The binder covers a largely helical surface of UPF0297 protein SPCG_0205 from Streptococcus pneumoniae, where a stretch of hydrophobic side chains is bordered by polar and charged ones. It is an 80-residue minibinder that lays its first two helices and an N-terminal loop against this surface. All structures and outcomes here were computed, and none was measured experimentally.

Target sequence: MGFTEETVRFKLDDSNKKEISETLTDVYASLNDKGYNPINQIVGYVLSGDPAYVPRYNNARNQIRKYERDEIVEELVRYYLKGQGVDL

Starting design, the first lead: SHKYNLSEREARSLIRAIRRAIRLLREAFGGNPPKEARTVLSFLFAIAEGLAREVKDPEMKRAIEENRAALRKMMKAASQ

The two are predicted to dock like this:
């Protein structure tokens, strides 16, 4: 009987893993809320690798560092296109 | 020292990512991107500008210039 609950907990851990698109949405919102230009800050991070461009708020700094810089670039474009109704 | 810290491998990966992004945008909109695309185009263009300042390799410079030219054209088309 305990196997069912432990199995669910293992599945939930997988579902708690942030996707890159969710991370970038959180980063963009955090930067915007703090009065930064989100585009300028994300560009600065992509080109420099300096995590100081990204706020610590909501663990955003640690999450964005898990992705390659080229993955960030591609995902922002895919996220934009998805928001425009383009099926990728 | 410098504002940007890019290895040759990282620069090459970003050049390729921008080229793929341009392809996706062209497939989605052709030559007529909507006005709302200006934000993502500006993002890509800013990265391409930074790469142009940092990269010295002539082959990579040509690829960057191709990306910049394509983005500039799309940004013009997205403007009113």
């Amino acid at each position: 009987m305990g196997f069912t609950e432990e199995t669910v907990r293992f599945k939930l851990d997988d579902s708690n893993k942030k996707e890159i698109s969710e991370t970038l949405t959180d980063v963009y919102a955090s930067l915007n809320d703090k009065g930064y230009n989100p585009i300028n800050q994300i560009v600065g991070y992509v080109l420099s690798g300096d995590p100081a461009y990204v706020p610590r708020y909501n663990n955003a700094r640690n999450q964005i560092r898990k992705y390659e810089r080229d993955e960030i670039v591609e995902e922002l474009v895919r996220y934009y296109l998805k928001g425009q109704g383009v099926d990728l | 020292s410098h504002k940007y810290n890019l290895s040759e491998r990282e620069a090459r990966s970003l050049i390729r990512a921008i080229r793929r992004a341009i392809r996706l945008l062209r497939e989605a909109f052709g030559g007529n991107p909507p006005k709302e695309a200006r934000t993502v185009l500006s993002f890509l263009f800013a990265i391409a500008e930074g790469l142009a300042r940092e990269v010295k390799d002539p082959e990579m410079k040509r690829a960057i210039e191709e990306n910049r030219a394509a983005l500039r054209k799309m940004m013009k088309a997205a403007s009113q």

## Round 1: E10W/P34V/L51V

Binder E10, in helix 1, formed a salt bridge with target R69, while loop residue P34 and helix 2 residue L51 only grazed the target. The variant ranked worse than the start. W10 lay against target V46, R69 and D70 and hydrogen-bonded to the backbone of V46 and L47, but neither valine engaged. Losing the salt bridge may have hurt, though the three replacements cannot be separated.

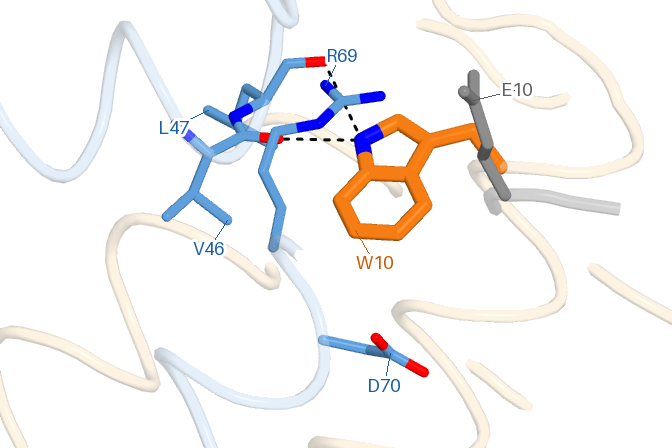
E10W beside target V46, L47, R69 and D70, with the old side chain gray, the new one orange and target residues blue. Only one of the repeated predictions is pictured each time, with dashes for its possible hydrogen bonds; the discussion ignores those that don't recur across predictions.

## Round 2: N5S/E10I/A37V

Binder N5, in the N-terminal loop, made a backbone hydrogen bond to target R69, the partner of E10, and A37 in helix 2 made one to target Y80. The ranking hardly moved, and the start remained the current lead. S5 added a backbone hydrogen bond with target S48, while I10 gave up the salt bridge and V37 lost Y80. Gains and losses may have cancelled.

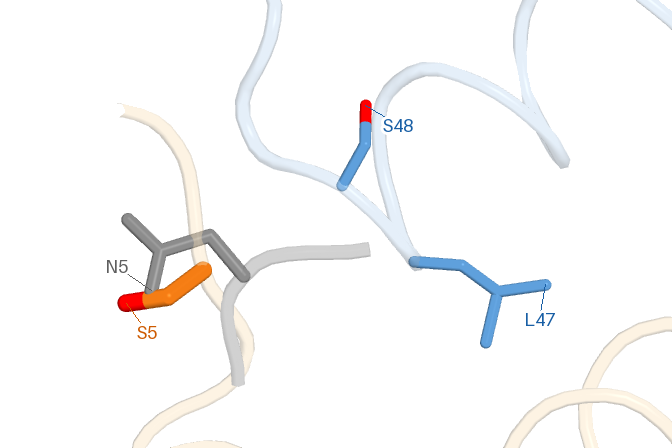
N5S near target L47 and S48.

## Round 3: A46R

Binder A46, in helix 2, rested on target V43. With arginine there, the design ranked slightly better and became the current lead. R46 kept the V43 contact and hydrogen-bonded to target N40. Arginine probably suits this spot because its aliphatic stem can cover valine while its tip reaches a polar partner.

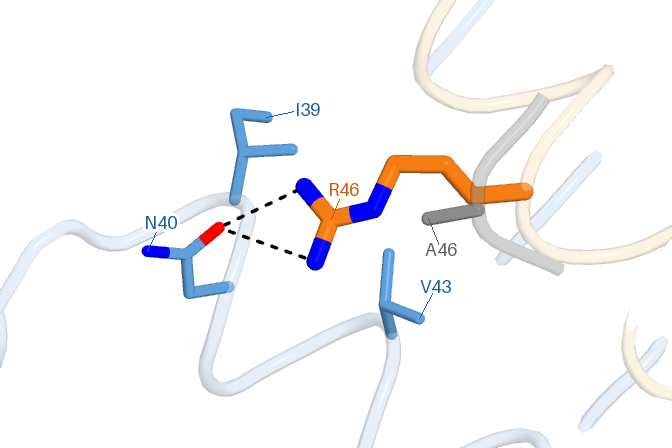
A46R with target I39, N40 and V43.

## Round 4: S13R/R46S/I47L

Binder S13, in helix 1, touched target D70, R46 held N40, and I47 sat on target V43, V46 and L47. This combination ranked worse than the current lead. R13 formed a salt bridge with D70 and the new leucine also reached target V73, but S46 lost N40. That loss is a plausible contributor, although it was not isolated.

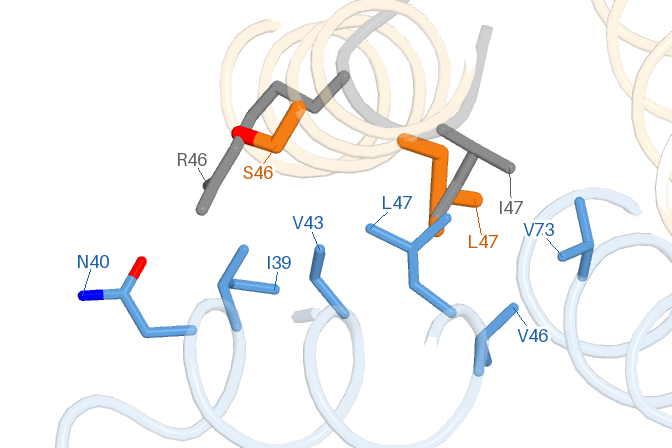
I47L and R46S facing target N40, V43, V46, L47 and V73.

## Round 5: A17H/E36W/T39D

Binder A17, in helix 1, lay against target D70. In helix 2, E36 skimmed target Y80 and Q84, and T39 had no consistent partner. The result ranked far worse. The binder could not be placed reliably, so there were no new contacts to interpret. Crowding at position 17, or a new charge near the hydrophobic patch, might be responsible.

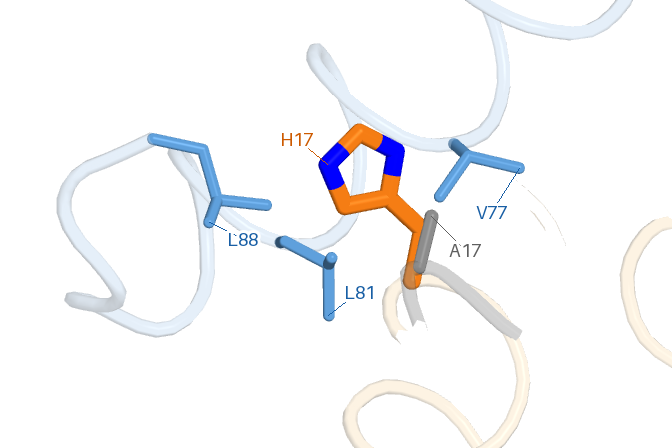
A17H with target V77, L81 and L88, the old binder superimposed on the new pose.

## Round 6: S13R/F43I/R46S

Binder F43, in helix 2, nestled among target I39, I42, V43, V73 and L76, while S13 touched D70 and R46 bonded to N40. Replacing all three gave a design that ranked worse. R13 again paired with D70, but I43 reached only I39 and L76, and S46 lost N40. Isoleucine probably underfills the space the ring occupied, though its share of the decline is uncertain.

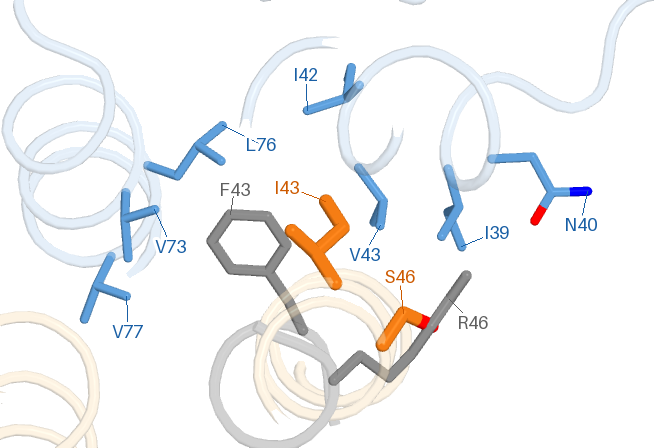
F43I and R46S among target I39, N40, I42, V43, V73 and L76.

## Round 7: R46I

Binder R46, which contacted target N40 and V43, was replaced alone. The design ranked far worse. I46 made only glancing contact, and neighbouring binder F43 lost target I39 and I42. Since alanine had served nearly as well as arginine, the missing hydrogen bond seems too small an explanation. A β-branched side chain may disturb how helix 2 sits.

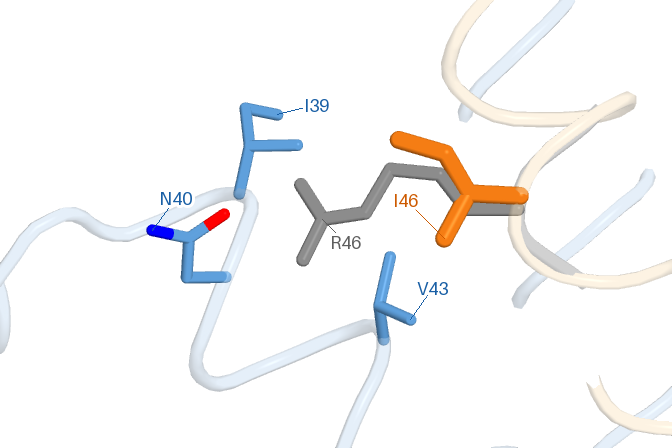
R46I beside target I39, N40 and V43.

## Round 8: G50F

Binder G50, in helix 2, just brushed target L47. Phenylalanine here ranked far worse, and the model gave no trustworthy arrangement of the complex. The helix probably passes too close to the target to admit an aromatic ring.

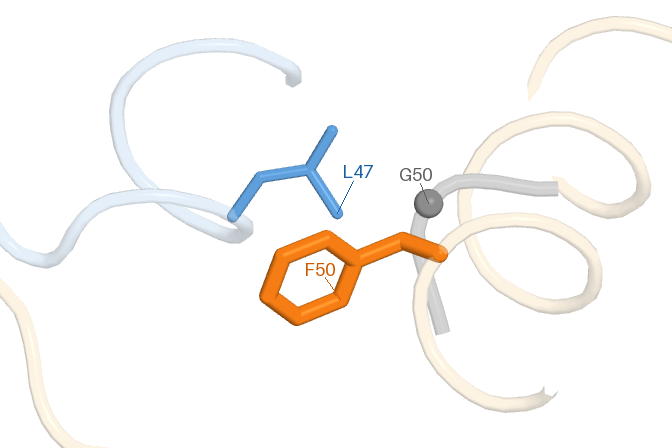
G50F next to target L47.

## Round 9: A21G

Binder A21, in helix 1, leaned on target V77. The glycine variant ranked better and took over as the current lead, retaining R46. G21 itself scarcely reached V77, but binder A17 picked up target V73 and binder L24 picked up V77. Glycine usually costs helix stability, yet removing the methyl group may have let this helix settle closer.

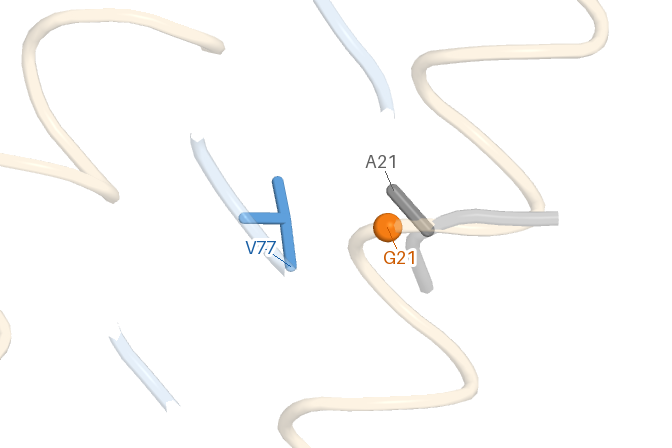
A21G opposite target V77.

## Round 10: S13R/E27K/I47L

Binder S13 touched target D70, E27 in helix 1 had no regular partner, and I47 covered target V43, V46 and L47. The variant ranked about level with the current lead and was not kept. R13 paired with D70, K27 met target L88 and the leucine added V73, all without net benefit. Two of these replacements also appeared in round 4, which casts further suspicion on R46S there.

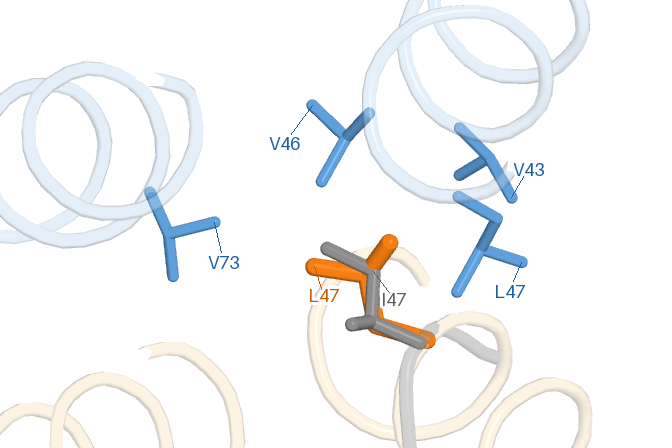
I47L against target V43, V46, L47 and V73.

## Round 11: L25Y/A37I/I47N

Binder L25, in helix 1, contacted target V77, Y80 and L81. A37 lay against Y80, and I47 covered V43, V46 and L47. This set ranked far worse, leaving no dependable pose. Enlarging two packed side chains and putting a polar amide on a hydrophobic patch could each have contributed.

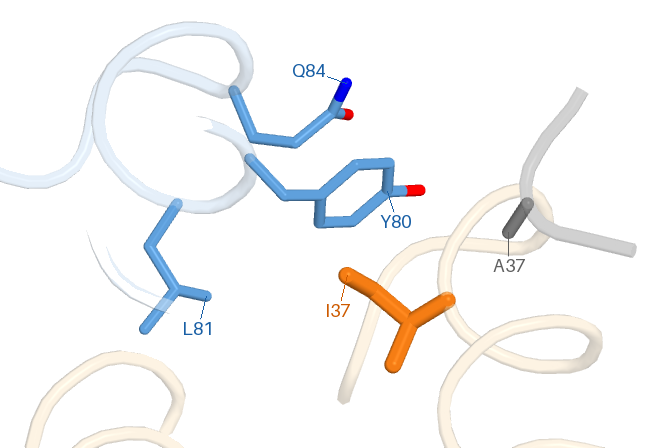
A37I near target Y80, L81 and Q84.

## Round 12: N5G/S13R/E36D

Binder N5 had its backbone hydrogen bond to target R69 in the starting design, S13 touched D70, and E36 only skimmed Y80 and Q84. Together the replacements ranked better, and all three joined the current lead. G5 made backbone hydrogen bonds with target S48 and R69, R13 formed its salt bridge with D70, and D36 hydrogen-bonded to Y80 and Q84. A more flexible loop and complementary charge could both help, but R13 had appeared before in combinations that brought no gain.

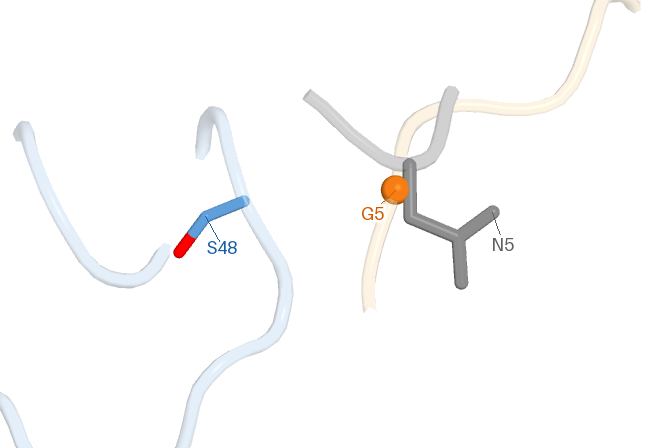
N5G beside target S48.

## Round 13: R46E

Binder R46 still bonded to target N40 and lay across V43. With the charge reversed, the design ranked worse. E46 touched target I39 and V43 but lost N40, and binder F43 again lost I39. Glutamate apparently cannot reproduce arginine's reach and hydrogen bonding here.

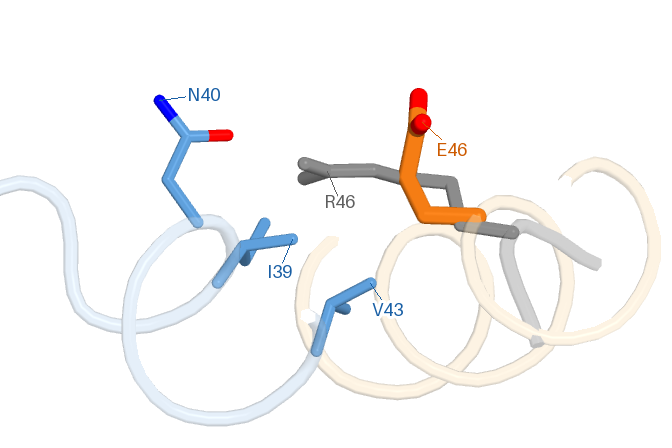
R46E with target I39, N40 and V43.

## Round 14: D36E

Binder D36, hydrogen-bonded to target Y80 and Q84, was returned to glutamate. The ranking was essentially unchanged, and the current lead kept D36. E36 lost both bonds, so they seem to matter little. The gain in round 12 therefore more likely came from N5G, S13R or both.

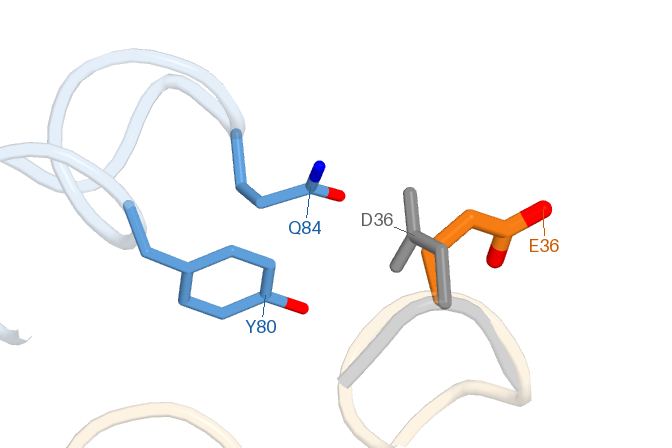
D36E alongside target Y80 and Q84.

## The best design

The round 12 design was the best overall. Carrying N5G/S13R/A21G/E36D/A46R, it ranked far better than the start, and its interface was predicted with confidence.

Final sequence: SHKYGLSEREARRLIRAIRRGIRLLREAFGGNPPKDARTVLSFLFRIAEGLAREVKDPEMKRAIEENRAALRKMMKAASQ

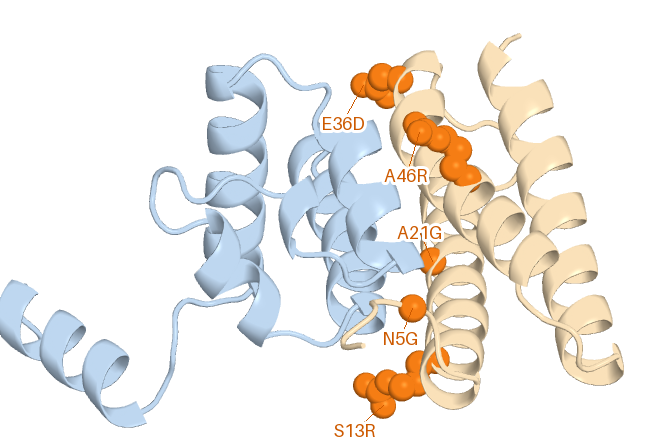
The whole final complex, with the target pale blue, the binder pale orange and side chains that differ from the start as orange spheres.

## What this target wants

The predictions favor a hydrophobic centre. Binder F43 sits among target I39, I42, V43, V73 and L76, and an aliphatic residue at binder position 47 covers V43, V46 and L47. Binder L24, L25, F29, V40 and L44 cover the region around target V77, Y80 and L81, although none was tested alone.

Small residues are favored where the helices approach the target. Glycine ranked better than alanine at binder position 21 and far better than phenylalanine at 50. At binder position 46, arginine reaching target N40 was slightly preferred to alanine, while glutamate and especially isoleucine are best avoided.

Around the rim, the best model pairs binder R9, R13 and R20 with target E68, D70 and E74, and binder E10 with target R69, while the backbone of binder G5 meets target S48. Extra contacts alone did not reliably improve predicted binding. The predictions favor keeping these charges matched and the centre nonpolar, without adding bulk where the fit is already close.